Side-chain choices in a minibinder against inositol-1-monophosphatase

The starting design is a helical minibinder of 94 residues: SRERVRRARERVEDLLERIAENFRRGRDRDFRDNLIELHDVAKRGGLSSRYLLDVQDRLDRIFERSSDPYVHVQLHRFYKLVMIFIGFGDDDDR

Its target is inositol-1-monophosphatase: MPITSETLDAIAGLMRRAAKQEILPRFRALGESDVAEKTEASDLVTIADTAAERVIKAGIAEILPEALFIGEEGVAADPDLLSKLKDADVAVVVDPIDGTFNFAHGISAFGVMAAVVVNGETVAGLIYDPMGDDFMIAEKGGGAWLKRADGSSSRMSVAAPVPLEEMLGTASVAFMPQQNRTVLLGNMAKVRYAASYRAAAVEYRAFASGGSHFFTYFKLMPWDHLPGVLIGQEAGGYIARYDGSRYLPSHLDGGLLGAPDRESWEELRAKVFTL

Predicted starting complex, target first:
């Protein structure tokens, strides 16, 4: 069953409210407590993440009462919850704060991410930028859209393909074994520029807007990647697991690579991301 | 305090032994509970990021051949905590 535009607007409004209520007030809010700075920063992240997830979960129960709700904190508490995703008629998968390193350190690069999954396939993706008060939103088959605070919107499009040595991109080596990191980082010298922004929400924005030719990830938590993958695909990108197969909500590993088209994807796989 | 750090380190070492044993014996509830406690002790125990990276490496070895989705999620959560800590100053391990 297709998700209505009214439902997506309600989810977007909910993400924005949760961010304004629970995320933004805690950003850069370290106090003068006698608690160690790193512990306080980590606590603020945990409090903000948990509180925002609670707000979003409650709102989803009103908007889509039949939906399975999947958040990182819920999965940590219920070991079977993630396995239910493949069998759910409708699920909403949420990352209340993508970019927790950045949030904890006061770096203004984090987002709220949500995906709607119907019968094991992602049909909608939303990424809210709390700092800019705007959204990336995609429906399967409907294109990817940047929806701004002033109500305007524009279609997003990935970059045109360029030769390998001119490519700009993002790559995270986080969670890779040491030997894989060495190989991957060495190969990335073949492109013009590669960095990690330490926030998938931001990296997917760069890709879908045409500001970045590629991205790669090694560990694939669904709340980190389901929204951005659909948005990137609807912006015209070619995205697949390292073996060339489709990325599905059930996939937790196997790598993920996005590029402007299949030929660019194949060249990056053959020469840069050779894992 | 130095005493708090010492107690936390001792608890982490004990939890790692319990996790390894419980995982080997198929005591899923037990090692899952141990992982939850390990995360809390790591967060609040005043432990250095260097030591916590060593703990992460040891967890990777314990679960090297596991395809259990819960293990993947918990290791990811632990690594994210350690990454946050790397950016802040540490007290040296003693």
């Amino acid at each position: 069953m297709p998700i209505t535009s009214e439902t997506l607007d309600a989810i977007a409004g909910l993400m924005r409210r949760a961010a304004k209520q629970e995320i933004l007030p805690r950003f850069r809010a370290l106090g003068e407590s006698d608690v160690a700075e790193k512990t306080e920063a980590s606590d603020l992240v945990t409090i903000a993440d948990t509180a925002a997830e609670r707000v979003i979960k409650a709102g989803i129960a009103e908007i889509l009462p039949e939906a399975l709700f999947i958040g990182e904190e819920g999965v940590a508490a219920d070991p079977d919850l993630l396995s239910k995703l493949k069998d759910a008629d409708v699920a909403v998968v949420v990352d209340p704060i993508d970019g927790t390193f950045n949030f904890a350190h006061g770096i203004s690069a984090f987002g709220v991410m949500a995906a709607v999954v119907v019968n094991g396939e992602t049909v909608a993706g939303l990424i809210y930028d709390p700092m800019g008060d705007d959204f990336m939103i995609a429906e399967k088959g409907g294109g990817a859209w940047l929806k701004r605070a002033d109500g305007s919107s524009s279609r997003m499009s990935v970059a045109a393909p360029v030769p390998l040595e001119e490519m700009l991109g993002t790559a995270s080596v986080a969670f890779m074994p040491q030997q894989n990191r060495t190989v991957l980082l060495g190969n990335m010298a073949k492109v013009r520029y590669a960095a990690s922004y330490r926030a998938a929400a931001v990296e997917y924005r760069a890709f879908a807007s045409g500001g970045s030719h590629f991205f790669t990830y090694f560990k694939l938590m669904p709340w980190d990647h389901l929204p951005g993958v659909l948005i990137g695909q609807e912006a015209g990108g070619y995205i697949a697991r390292y073996d060339g197969s489709r990325y599905l909500p059930s996939h937790l590993d196997g790598g993920l690579l996005g590029a402007p088209d299949r030929e660019s994807w194949e060249e990056l796989r053959a020469k840069v991301f050779t894992l | 305090s130095r005493e708090r750090v010492r107690r936390a380190r001792e608890r982490v070492e004990d939890l790692l032994e319990r996790i390894a044993e419980n995982f080997r014996r198929g005591r899923d509830r037990d090692f899952r509970d141990n992982l939850i406690e390990l995360h809390d002790v790591a967060k609040r125990g005043g432990l250095s990021s260097r030591y916590l990276l060593d703990v992460q490496d040891r967890l990777d070895r314990i679960f090297e051949r596991s395809s259990d989705p819960y293990v993947h999620v918990q290791l990811h959560r632990f690594y994210k905590l350690v990454m946050i800590f790397i950016g802040f100053g540490d007290d040296d391990d003693r």

Binder helix 4 supplies most of the interface. Toward one end, Val73 and His76 lie against the target's Phe175, Met221 and Trp223 region. In the middle, Arg77 and Lys80 pair with target Glu73 and Glu72, and at the far end Ile84 and Phe88 meet target His105. From helix 2, Lys43 and Arg44 both reach target Asp43.

All structures and binding changes here are computed predictions, untested by measurement. Each variant is built on the parent, meaning the best design so far, and every mutation is in the binder.

1. The binder is altered by Val73Met/Phe88Val, and its predicted grip loosens. Met73 keeps valine's contacts with target Val75 and Trp223 and adds Ala76 and Met221. Val88 still touches target Lys38 but loses Ala41 and His105. Removing the ring may cost more than methionine gains, though the mutations are not tested separately.

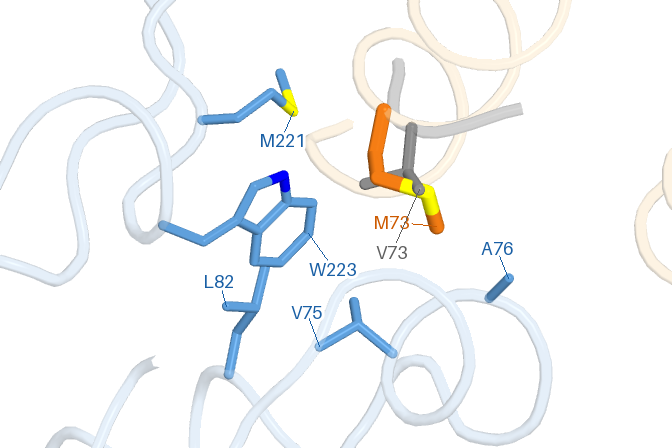
Val73Met, with the old side chain gray, the new one orange, and target residues including Val75, Met221 and Trp223 blue. Only one of the repeated predictions is pictured each time, with dashes for its possible hydrogen bonds; the text counts only contacts that most of the models share.

2. Set against the parent, Lys43Asn/Arg44Met/Gln74Glu is predicted to bind less well. Asn43 hydrogen-bonds to target Ser42 and Asp43, but the salt bridges from binder positions 43 and 44 disappear. On helix 4, Glu74 loses glutamine's hydrogen bond to the target Ala76 backbone, plausibly because a carboxylate has no hydrogen to donate.

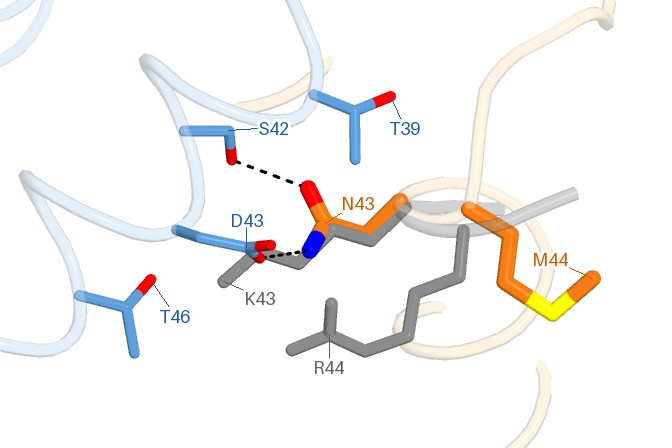
Lys43Asn/Arg44Met beside target Thr39, Ser42, Asp43 and Thr46.

3. The expected effect of Lys43Ser/Tyr70Phe/Phe85Asp on affinity is severely detrimental. The binder cannot be placed reliably, so only the old contacts offer clues. Serine cannot replace the salt bridge to target Asp43, phenylalanine lacks a hydroxyl to offer the target Ala76 backbone, and aspartate removes a ring that rests on target Lys38.

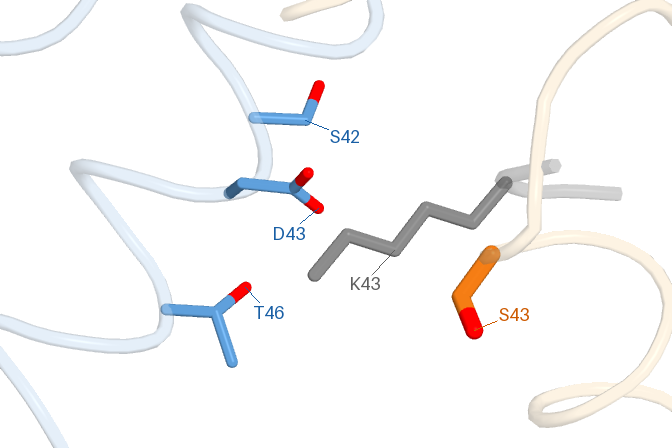
Lys43Ser with target Ser42, Asp43 and Thr46.

4. Leu52Ile/Tyr70Arg/Gln74His weakens the modelled hold. Arg70 gains a salt bridge to target Asp80, but neither it nor His74 preserves the parent's hydrogen bonds to the target Ala76 backbone. Position 52, on helix 3, makes no lasting contact either way. The new charge pair apparently fails to cover the losses.

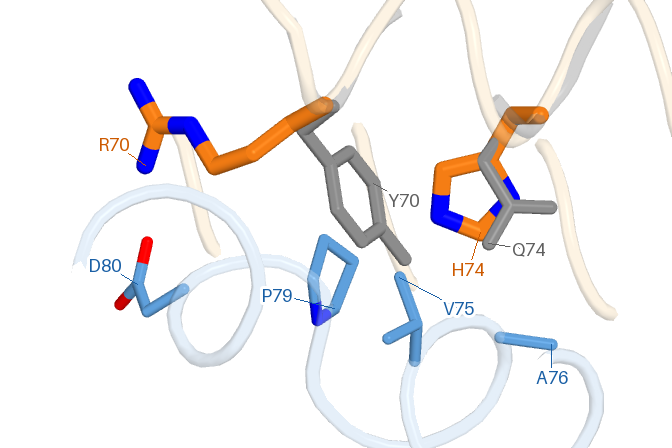
Tyr70Arg/Gln74His near target Ala76, Pro79 and Asp80.

5. The His76Glu variant is indistinguishable from the parent in predicted binding. Histidine's packing against target Phe175 and Met221 is lost, and the glutamate sits near the similarly charged target Asp224. Both changes look unfavorable, so the contacts do not explain this tolerance. The parent keeps His76.

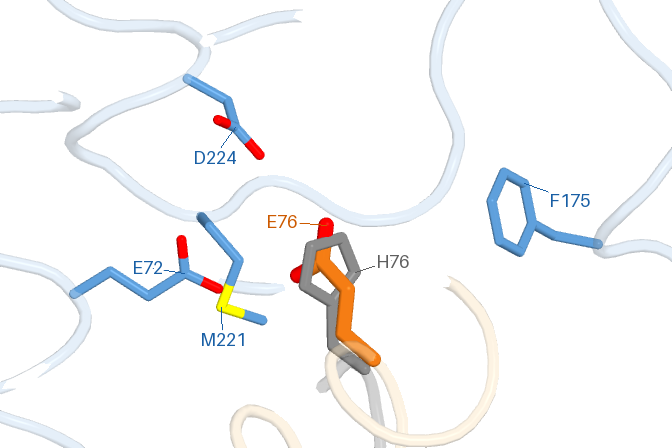
His76Glu among target Glu72, Phe175, Met221 and Asp224.

6. For His76Leu/Phe85Trp, the computed effect on affinity is strongly harmful, and no dependable bound arrangement emerges. Leucine replaces a ring beside target Phe175 and Met221, while tryptophan enlarges one beside target Lys38. Since position 76 tolerates glutamate, crowding at 85 is a reasonable suspicion, but it remains unproven.

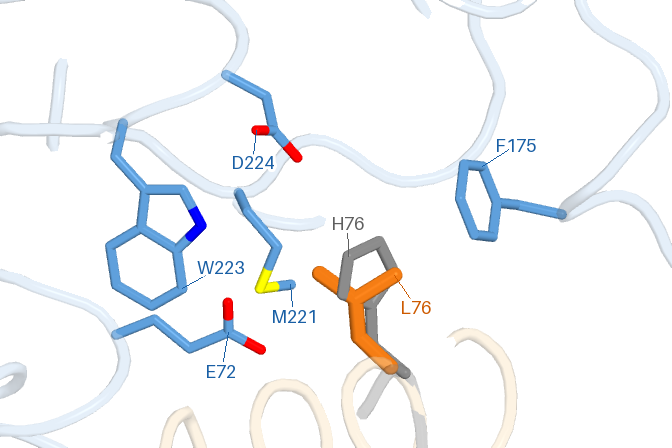
His76Leu with target Phe175, Met221, Trp223 and Asp224.

7. With Lys43Glu/His76Glu, the predicted grip slackens. Glu43 hydrogen-bonds to target Ser42 and Thr46 but faces target Asp43 with a like charge where lysine forms a salt bridge. Glu76 again lies near target Asp224. Because His76Glu alone changes little, repulsion at binder position 43 is the likelier cause.

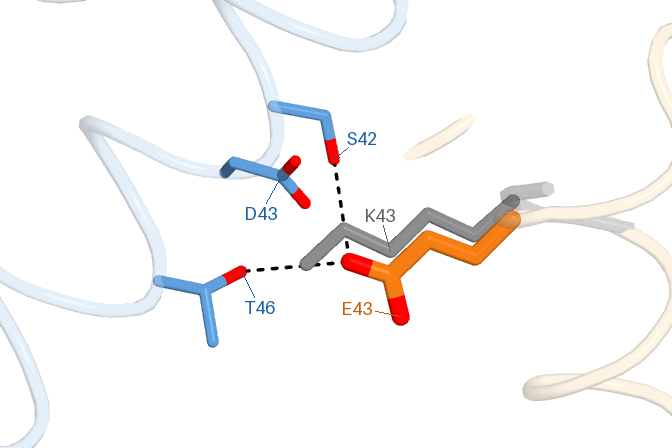
Lys43Glu beside target Ser42, Asp43 and Thr46.

8. Compared with the parent, Gln74Met/Met83Glu shows superior predicted binding. On helix 4, Met83 only grazes target Phe101, whereas Glu83 lies against Phe101 and Phe175 and forms a salt bridge with target Arg198. Met74 trades a hydrogen bond to target Ala76 for packing against it. Either mutation could supply the gain, and both are carried forward.

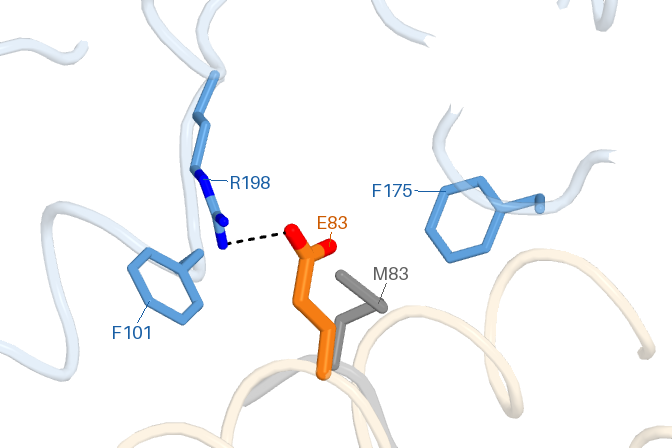
Met83Glu with target Phe101, Phe175 and Arg198.

9. The expected effect of Lys43Gln on affinity is beneficial. In this parent, Lys43 retains only its hydrogen bond to target Thr46. Gln43 bonds to target Ser42, Asp43 and Thr46, and also to the Ser42 backbone. An amide both donates and accepts hydrogen bonds, which probably suits this polar patch. Gln43 joins the parent.

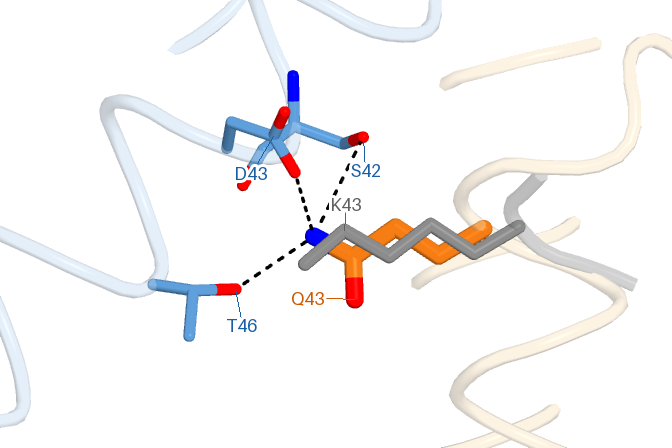
Lys43Gln beside target Ser42, Asp43 and Thr46.

10. Altering the binder by Ile84Leu/Phe88Leu loosens its modelled hold. Ile84 nestles against target Thr100, Phe101 and Ala104, with a backbone hydrogen bond to His105; Leu84 leaves these for target Ser42. Leu88 keeps most of the ring's contacts but loses target Glu37. Hydrophobicity is preserved, so shape seems to matter at this end of helix 4.

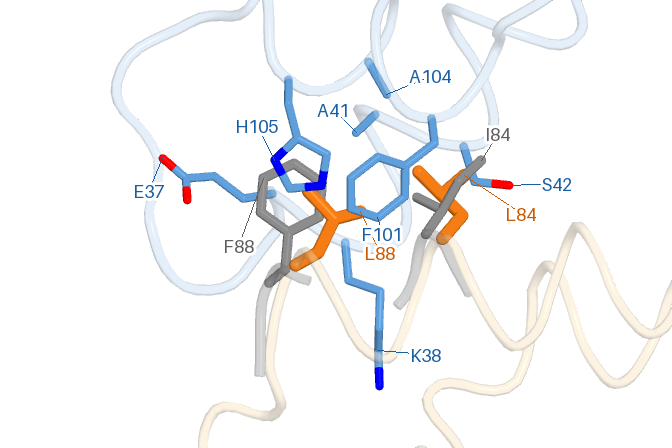
Ile84Leu/Phe88Leu among target Glu37, Lys38, Ser42, Phe101 and His105.

11. Against the parent, Met74Leu is inferior in computed binding. Both side chains touch target Ala76, but binder Ile84 now loses contact with target Phe101. Branched leucine may seat the helix differently from flexible methionine; the local contact alone gives no explanation.

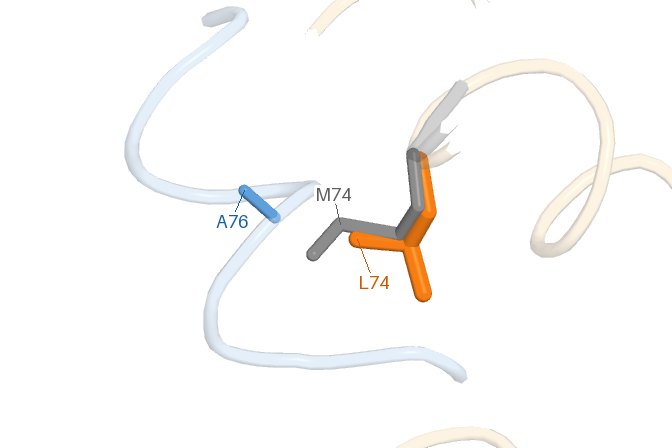
Met74Leu next to target Ala76.

12. Essentially no effect on affinity is expected from Leu47Ile. This loop residue hydrogen-bonds to target Lys38 through its own backbone before and after, which presumably makes a similar side chain acceptable. Leu47 stays.

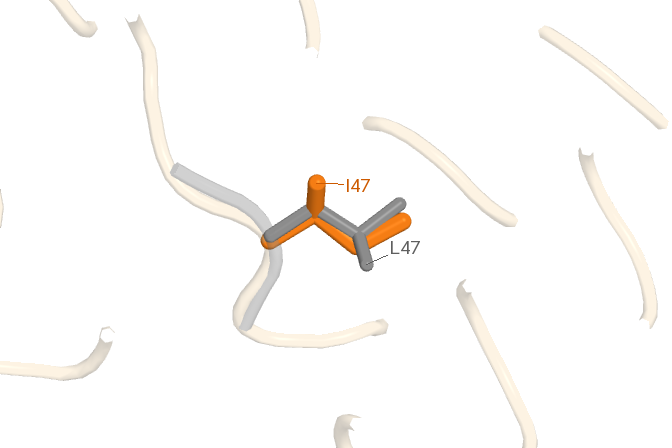
Leu47Ile, with no target residue near enough to be drawn.

13. Ser49Ala/Tyr70Arg/Ile84Thr greatly loosens the predicted grip. The smaller, polar Thr84 leaves the target patch around Phe101 and Ala104 for Ser42 and Val45. Arg70 again exchanges its hold on target Ala76 for a salt bridge to Asp80, and Ala49, on helix 3, loses a glancing contact with target Lys38. Disturbing both ends of helix 4 may explain the size of the loss, despite new contacts from binder Lys80.

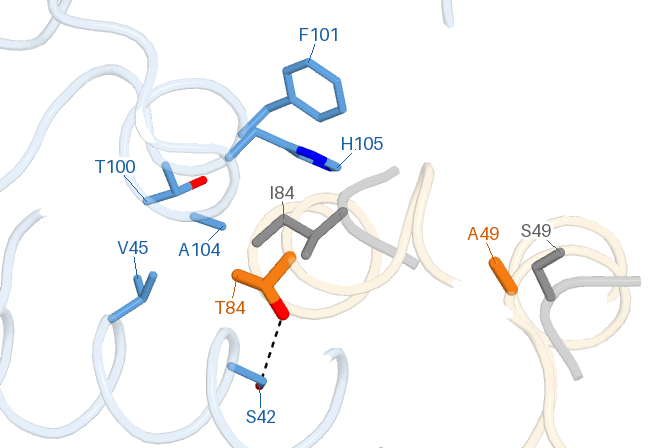
Ser49Ala/Ile84Thr with target Ser42, Val45, Phe101, Ala104 and His105.

14. The Ile36Arg/Arg44Tyr/His76Trp variant surpasses the parent in predicted binding. Trp76 keeps histidine's contacts with target Lys219 and Met221 and recovers Phe175, which this position lost in variant 8. Tyr44 replaces the salt bridge to target Asp43 with a hydrogen bond and packing. Position 36, on helix 2, only brushes the target before and after. The broad rings plausibly help, though no mutation is isolated. All three are kept.

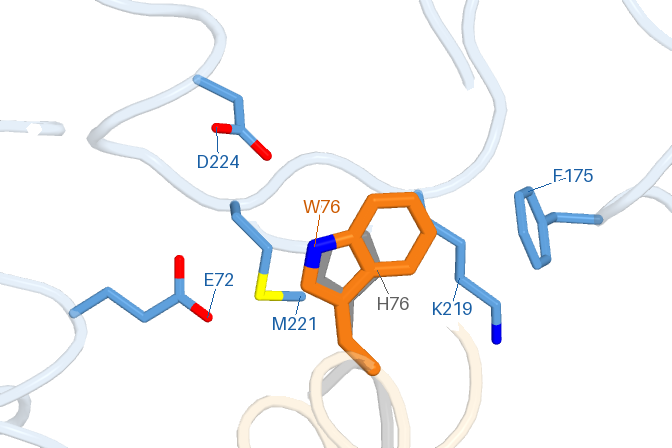
His76Trp among target Phe175, Lys219, Met221 and Asp224.

15. The computed effect of Tyr44Lys/Pro69Val on affinity is highly detrimental. Despite its positive charge, Lys44 fails to engage target Asp43 as tyrosine does, and merely skims Thr39. Val69 keeps proline's contact with target Leu252 and adds Leu82. The loss could reflect the missing tyrosine contacts or the removal of a proline that shapes the start of helix 4.

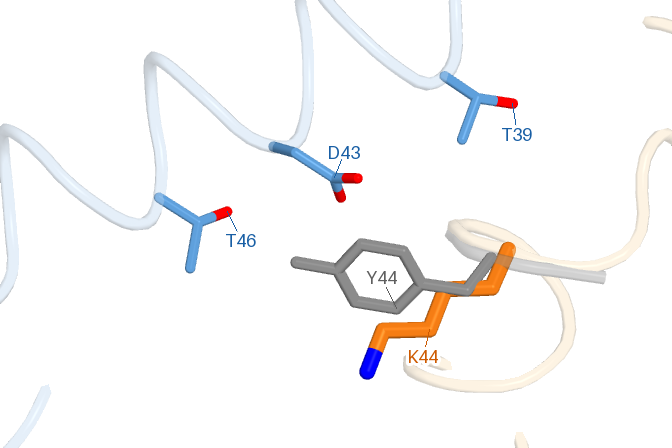
Tyr44Lys near target Thr39, Asp43 and Thr46.

The best design is variant 14, which carries Ile36Arg/Lys43Gln/Arg44Tyr/Gln74Met/His76Trp/Met83Glu and is predicted to bind far better than the start: SRERVRRARERVEDLLERIAENFRRGRDRDFRDNLRELHDVAQYGGLSSRYLLDVQDRLDRIFERSSDPYVHVMLWRFYKLVEIFIGFGDDDDR

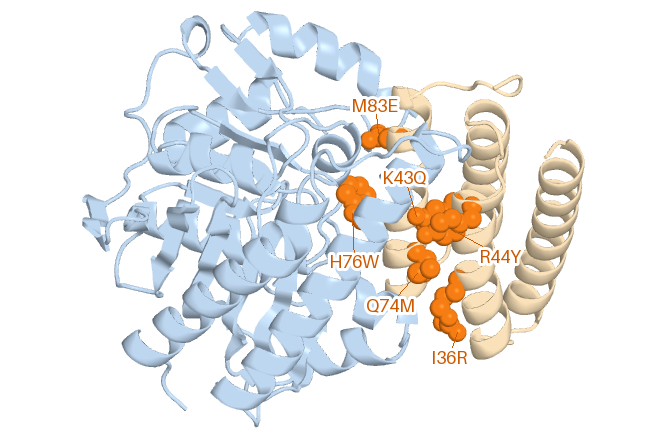
The final complex, with the target pale blue, the binder pale orange, and side chains that differ from the start as orange spheres.

The predictions favor a binder whose helix 4 packs closely at both ends. At one end, Tyr70 and Met74 meet target Ala76, while Val73 and a large aromatic at 76 cover the target's Phe175, Met221 and Trp223 region. At the other, Ile84 fits target Phe101 and Ala104, and Phe85 and Phe88 rest on target Lys38. Between them, positively charged Arg77 and Lys80 pair with target Glu72 and Glu73, although neither is varied. Binder Glu83 accompanies a gain, but its salt bridge to target Arg198 is absent from the final model. On helix 2, the favored residues are neutral hydrogen-bonding ones, Gln43 and Tyr44, facing the target's Ser42, Asp43 and Thr46.

The predictions argue against leucine at binder position 74 and probably against an acid at 43. Less certainly, because the mutations come in groups, they discourage replacing Tyr44, Tyr70, Ile84, Phe85 or Phe88. A new salt bridge or an equally hydrophobic substitute does not ensure better predicted binding when existing packing and hydrogen bonds are given up.